A protein surface made of strands and loops poses a mixed chemical problem. Its aromatic and aliphatic side chains favor nonpolar company, while the charged and hydroxyl groups among them need polar partners to make up for any water a binder displaces. The target here is such a protein, an intein N-terminal splicing region from Chryseobacterium, possibly just one domain of it.

Target sequence: MRRTLPLLALLFFISLSTQVFGQSLVIETLDSYNKMGMTEFQNEVKKMNFKLSDKTQSADFVLNEYEHPTYKFKLSKFEYIKDKSQNRIEFEFNNLHDYKKYMEALQRGGYKETEKGKTITKEPYVDYYKGKQHIRMVLPKENQSAPYSILVFK

Starting design, a helical minibinder of 70 residues: MRRDIDFKNVDFESLSVEDLRELTIEELIEIFYNNPGHEEEFLKVVKTLVEIDSRLPYLDLYAAVKRNIQ

Predicted structure:
Amino acid sequence: MRRTLPLLALLFFISLSTQVFGQSLVIETLDSYNKMGMTEFQNEVKKMNFKLSDKTQSADFVLNEYEHPTYKFKLSKFEYIKDKSQNRIEFEFNNLHDYKKYMEALQRGGYKETEKGKTITKEPYVDYYKGKQHIRMVLPKENQSAPYSILVFK
Amino acid sequence: MRRDIDFKNVDFESLSVEDLRELTIEELIEIFYNNPGHEEEFLKVVKTLVEIDSRLPYLDLYAAVKRNIQ
Repeated sequence: MRRTLPLLALLFFISLSTQVFGQSLVIETLDSYNKMGMTEFQNEVKKMNFKLSDKTQSADFVLNEYEHPTYKFKLSKFEYIKDKSQNRIEFEFNNLHDYKKYMEALQRGGYKETEKGKTITKEPYVDYYKGKQHIRMVLPKENQSAPYSILVFK
Repeated sequence: MRRDIDFKNVDFESLSVEDLRELTIEELIEIFYNNPGHEEEFLKVVKTLVEIDSRLPYLDLYAAVKRNIQ
């Protein structure tokens, strides 16, 4: 009894940990974060061990930024009071595997490439649309292997 | 009348709020590119500007600069 209960708890914990790592923040999850308020959003990302790292606030917007202490992934929620078209979730990550998973999800989801460009800091980006849903993939600068960002607009 | 600021050699600690409000987005971008190695100082300046003057381009610049400090 005693040894079987700790082993089952360990296997359950390993399975939950594997699910968290093996189920990166999929596009649908990032989109759901746009529909939350900031309090609910904080509660959800804390379950994934993200810690609040910075807040930027004015009369016209709130930006809350979170960082995963182990993986150094960054997750941010932008909320504008007047121009809600810029509201978005930004997820910064650091590996090609996750980038390829997002690209596969975009293709399977029926997203269409609409624009390419460079950010004001010269990272290449590609825009994707499915109806009104707008996603931007930001790639590393030339000669860099990281970071990547996915921007999911509300 | 705004102060003369040497965009290629900015003294970030001497910039006032009034100095910041008179800079355009294009001038802020020029300052960023001409002061390599001072990205954290620049980030503080832009964060202050964003909190005082919540124009959309300033917030986008702030987010972009943060990506470049890693």

Every structure and outcome here is computed, and none has been confirmed by experiment. Each candidate carries one or more replacements in the binder and is compared with the parent, the best design so far. The first parent is the starting design, which the model cannot place reliably on the target.

The first candidate, Q70S, leaves predicted affinity about the same. It shortens the polar side chain at the binder's C-terminal tip. Neither version docks convincingly, so there are no contacts to compare, and the parent stays.

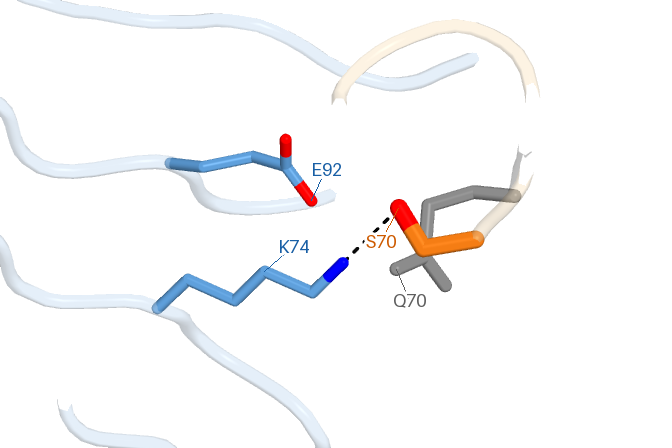
Q70S near target K74 and E92, with the old side chain in gray, the new one in orange and target residues in blue. Here and below, any dashes link polar atoms that lie close in one sampled model; some don't hold up in repeat predictions, and the text doesn't count them.

With K47D, in helix 3, the modelled interaction gets weaker. A long, positive side chain becomes a short, negative one that is also less suited to a helix. Either change could be the cost, but the placement is too uncertain to tell. The lysine is kept.

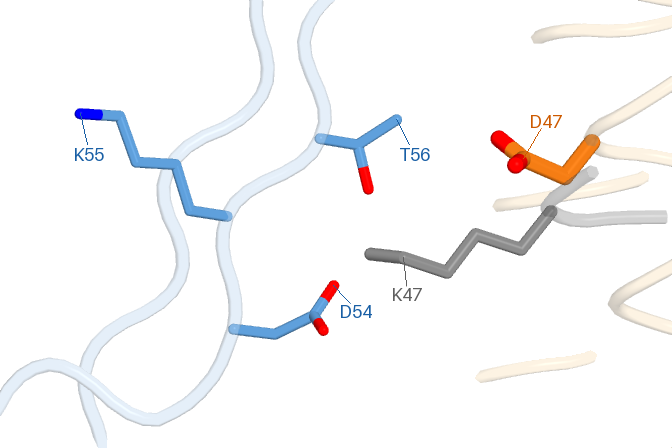
K47D with target D54, K55 and T56.

I29V makes little difference to predicted affinity. Helix 2 loses a methyl group while keeping a branched, nonpolar side chain. The binder's position remains unresolved, and the replacement is dropped.

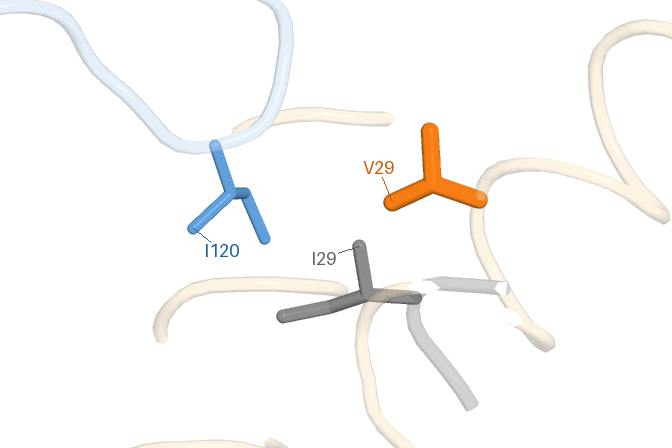
I29V beside target I120.

Y33F, also in helix 2, leaves the modelled interaction about as strong as before. This candidate does settle against the target, with the binder's F33 ring lying on target T121. Removing the hydroxyl thus yields a readable contact without a gain, and the tyrosine stays.

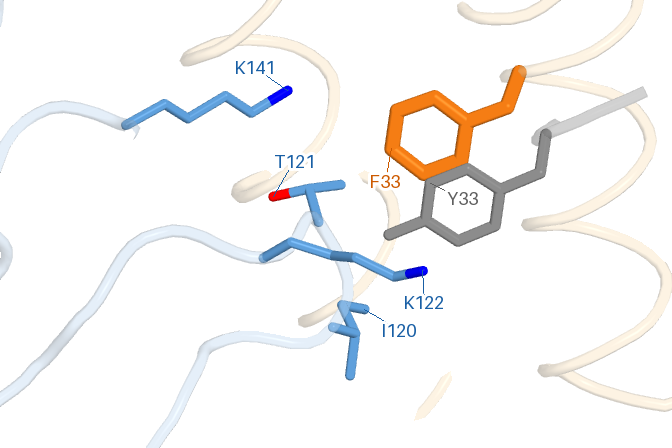
Y33F with target I120, T121, K122 and K141.

Predicted affinity falls with K66N. Asparagine gives up the charge and reach of lysine and is a poorer helix former, which may matter here in helix 4. No reliable contacts are available to test these ideas, and the parent is unchanged.

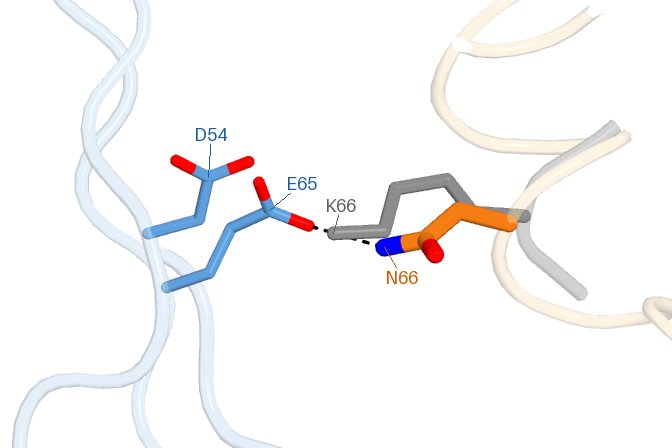
K66N with target D54 and E65.

At the next position, R67H weakens the modelled interaction. Histidine is shorter than arginine and mostly neutral, so it is a poor substitute wherever a salt bridge is needed. That explanation is tentative while the binder has no settled position. The arginine is retained.

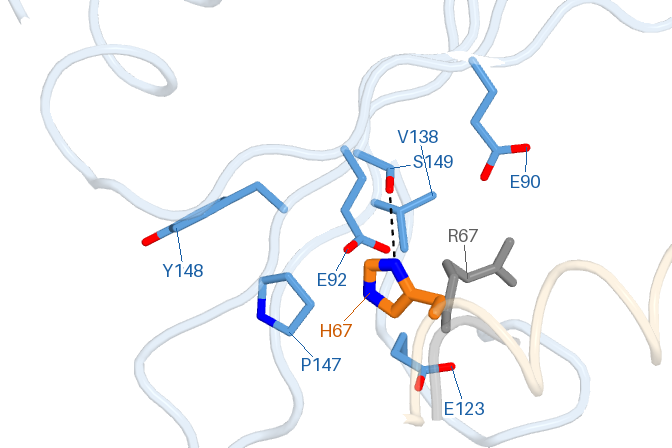
R67H with nearby target residues, including E90, E92, E123 and V138.

F32T lowers predicted affinity. A large aromatic ring in helix 2 gives way to a small polar group, which could cost packing within the binder or against the target. The uncertain docking cannot separate the two, and the replacement is discarded.

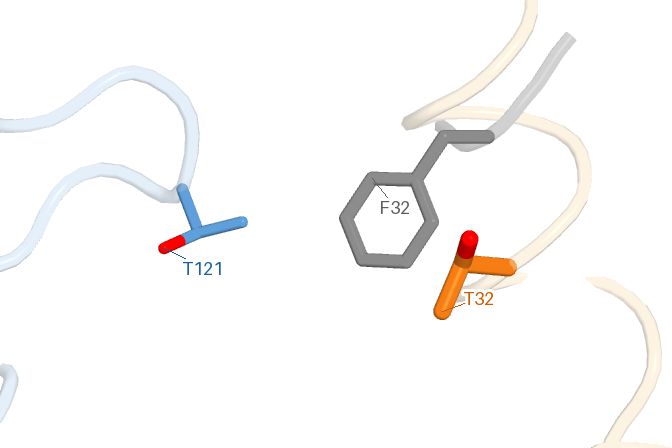
F32T beside target T121.

For L59A, predicted affinity holds about level. The candidate takes up a defined position, with the binder's A59, in helix 4, against target F61 and Y80. Even a methyl group can reach these aromatic rings, but the parent is not displaced.

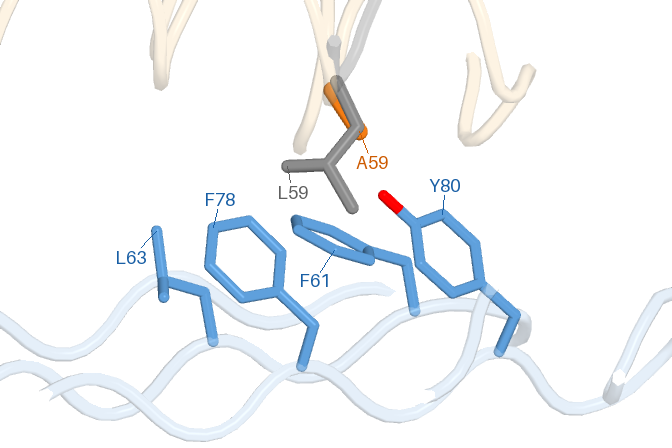
L59A with target F61, L63, F78 and Y80.

L56Y and L61A together leave the modelled interaction essentially unchanged. Helix 4 gains an aromatic ring at one position and loses most of a nonpolar side chain at another. The docking is unresolved and opposing effects could be hidden, so neither can be judged alone. Both are set aside.

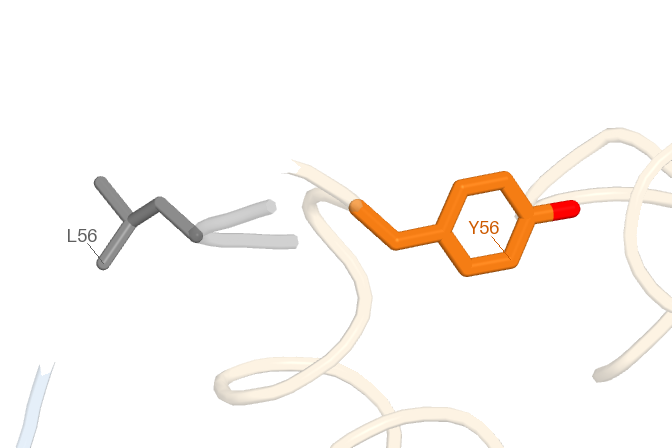
L56Y, with the old binder laid onto the new pose and no target residue close enough to draw.

The pair E51Q and Q70R has no clear effect on predicted affinity. Removing an acid from helix 3 and adding a base at the C-terminus both make the binder more positive. That shift alone does not settle it on the target, and the parent stands.

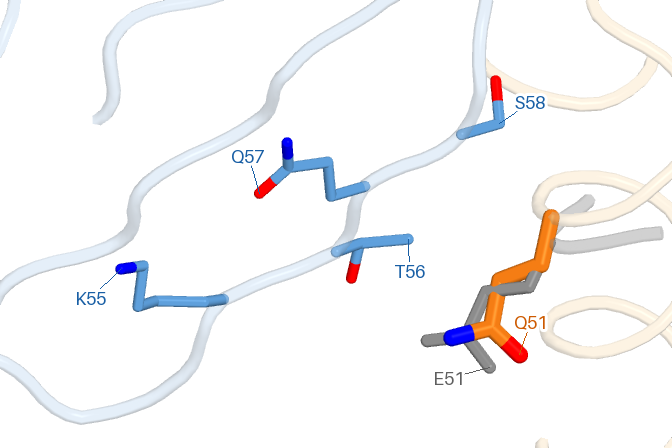
E51Q with target K55, T56, Q57 and S58.

With Q70H, the modelled interaction again hardly changes, and no dependable contacts emerge. Serine, histidine and, as part of a pair, arginine have now all made little difference at this position, as might be expected of a flexible chain end. The glutamine remains.

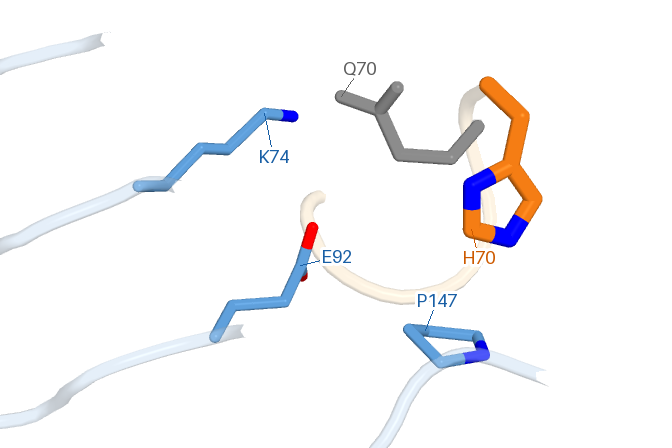
Q70H with target K74, E92 and P147.

Combining E51K with R67A makes predicted affinity fall. One replacement reverses a charge in helix 3, and the other strips a charge from helix 4. The result echoes R67H and fits a need for arginine there, although E51K may contribute and the docking is still unclear. Neither is kept.

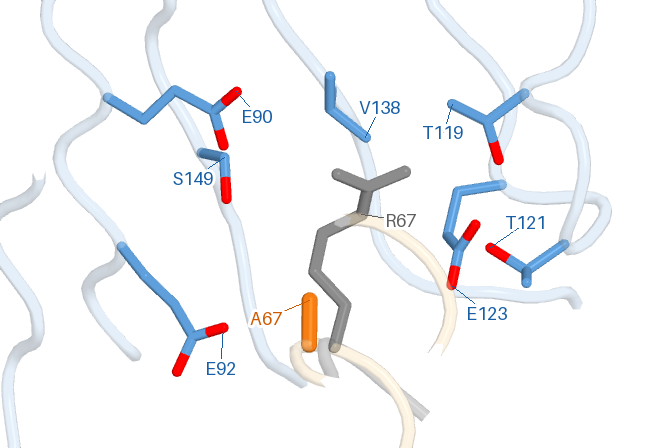
R67A with nearby target residues, including E90, E92, E123 and V138.

A64S and N68Q come next, and the modelled interaction gets stronger. Where the parent has no reliable placement, this candidate lays helix 4 against a loop of the target. The binder's S64 hydrogen bonds to target T119, T121 and E123 and rests against T121. One turn along, its Q68 hydrogen bonds to the backbone and side chain of target T121 and to K141, lying close against both residues.

This polar patch plausibly suits a serine hydroxyl, which can donate and accept hydrogen bonds where alanine cannot, and glutamine carries its amide farther than asparagine does. Because the replacements arrive together, neither earns the credit alone. This candidate becomes the parent.

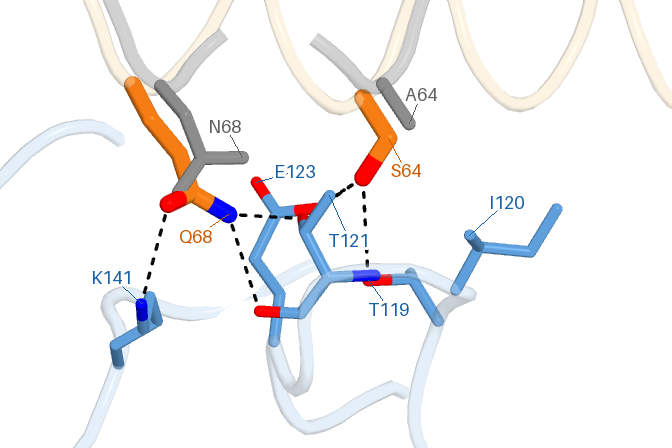
A64S and N68Q with target T119, I120, T121, E123 and K141.

Against the new parent, D60F with Q68A leaves predicted affinity about the same. The binder's D60 only grazes target R88 and I120, and phenylalanine does little more than brush them and Q86. Its A68 still touches target T121 but cannot form the glutamine's hydrogen bonds, and those from S64 disappear too. Meanwhile, binder Y62 gains a hydrogen bond and packing with target T56. This may compensate, or the lost bonds may be worth less than they appear. The parent is retained.

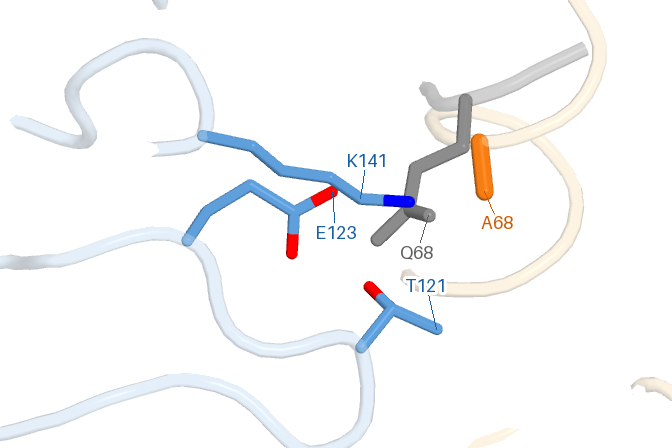
Q68A with target T121, E123 and K141.

L61N makes the modelled interaction much weaker. In the parent, the binder's L61 lies against target I120, a pairing of two nonpolar side chains. With asparagine, the model can no longer place the binder reliably. A polar amide probably suits this spot poorly and may also unsettle helix 4. The earlier L61A showed no such penalty, but it came with L56Y and in a design with no defined interface to lose. The leucine stays.

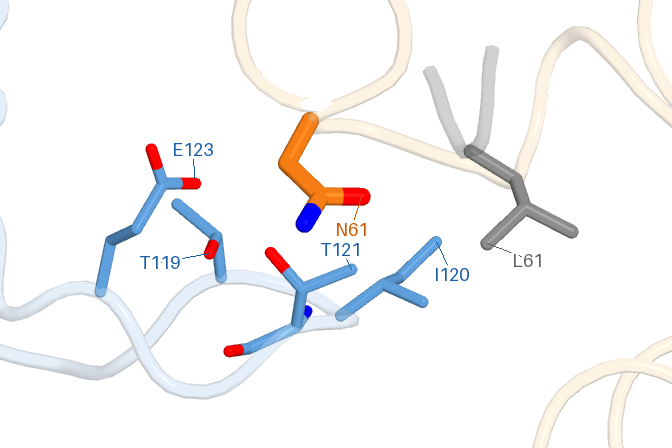
L61N, with the variant laid onto the earlier design's pose, near target T119, I120, T121 and E123.

Predicted affinity is little changed by L56I. At the start of helix 4, the binder's leucine touches target Q86, and isoleucine keeps that contact while also reaching Y80. Binder Y62 picks up a hydrogen bond to target E65. The added contacts bring no clear gain, so the replacement is not carried forward.

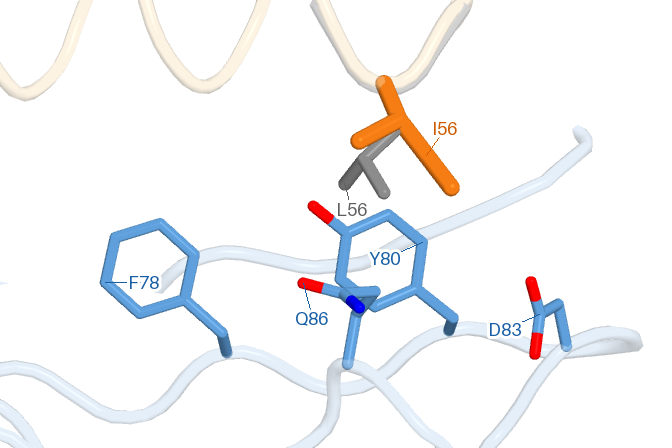
L56I with target F78, Y80, D83 and Q86.

With L59V, predicted affinity rises sharply. The binder's leucine sits against target F61 and F78, and valine keeps those same partners. The differences lie elsewhere: binder V50 now meets target T56 and binder Y62 hydrogen bonds to target E65, while packing is lost between binder K66 and target E65 and between binder Q70 and target K74.

One inference is that the shorter side chain lets the helices seat better while still covering the aromatic rings. Smallness alone may not suffice, since L59A brought no gain, though on a different parent. The Y62 bond also appeared with L56I without benefit, so the contacts do not fully explain the size of the rise. This candidate is the new parent.

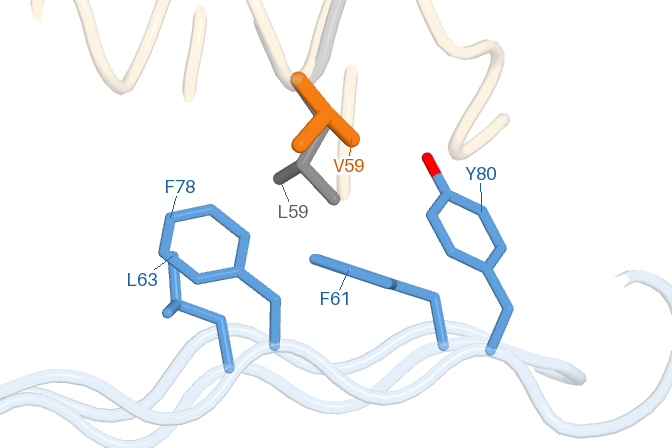
L59V with target F61, L63, F78 and Y80.

I29V, tried again on this parent, neither strengthens nor weakens the modelled interaction appreciably. Both isoleucine and valine at this binder position rest on target I120, so the extra methyl group seems dispensable. The isoleucine is left in place.

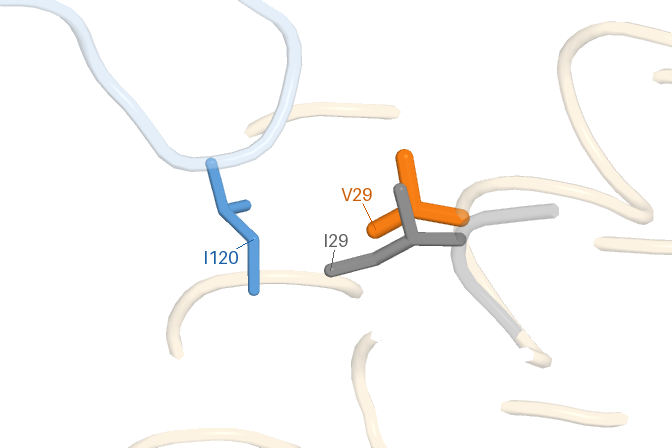
I29V beside target I120.

V45L together with P57V leaves predicted affinity about where it was. Binder position 45, in helix 3, makes no lasting contact with the target in either form. In helix 4, P57 just brushes target I120, and valine loses that touch. Elsewhere, binder L56, S64 and K66 gain packing against target Y80, I120 and E65, respectively, while S64 loses its hydrogen bonds. The exchange appears roughly even, and neither replacement is adopted.

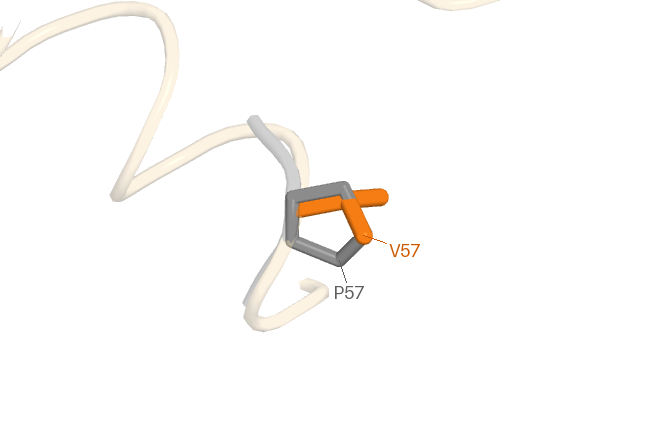
P57V, with no target residue close enough to draw.

The best design overall carries L59V, A64S and N68Q. Its predicted affinity is far higher than that of the starting design, and its interface is modelled with confidence.

Final design: MRRDIDFKNVDFESLSVEDLRELTIEELIEIFYNNPGHEEEFLKVVKTLVEIDSRLPYVDLYASVKRQIQ

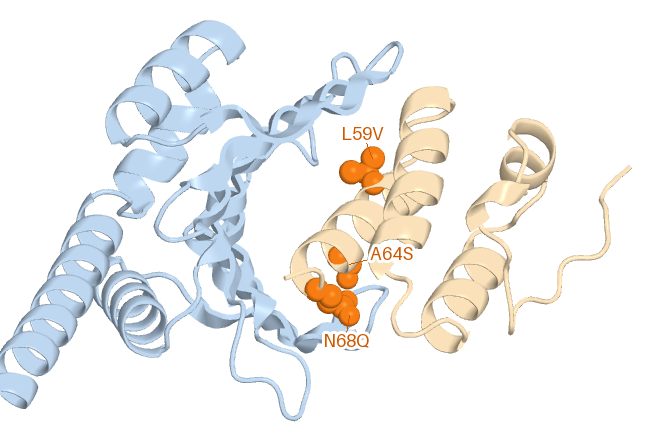
The final complex, with the target in pale blue, the binder in pale orange and the side chains that differ from the start as orange spheres.

The predictions favor a binder that presents helix 4 to this target, supported by helices 2 and 3, with nonpolar contacts in two places. On the aromatic patch formed by target F61 and F78, they favor compact side chains: valine at binder position 59, flanked by V50 and A63. Against target I120 and T121, they favor the binder's L61 and F32, with isoleucine or valine at position 29. Small polar replacements at binder positions 32 and 61 are best avoided.

Around these patches, the predictions favor long, positive side chains facing the target's acids. In the final model, binder K47 forms a salt bridge with target D54, binder K66 with target D54 and E65, and binder R67 with target E90 and E123. These pairings may explain why every candidate that removed one of those charges lost predicted affinity. Binder D60 also pairs with target R88, and binder Y62 and S54 add hydrogen bonds, though none of these was tested alone.

Near target T119, T121, E123 and K141, the predictions favor serine and glutamine at binder positions 64 and 68 as a pair, although their hydrogen bonds can be traded for other contacts with little computed cost. The replacements tried at binder positions 45, 56, 57 and 70 offer no clear predicted gain.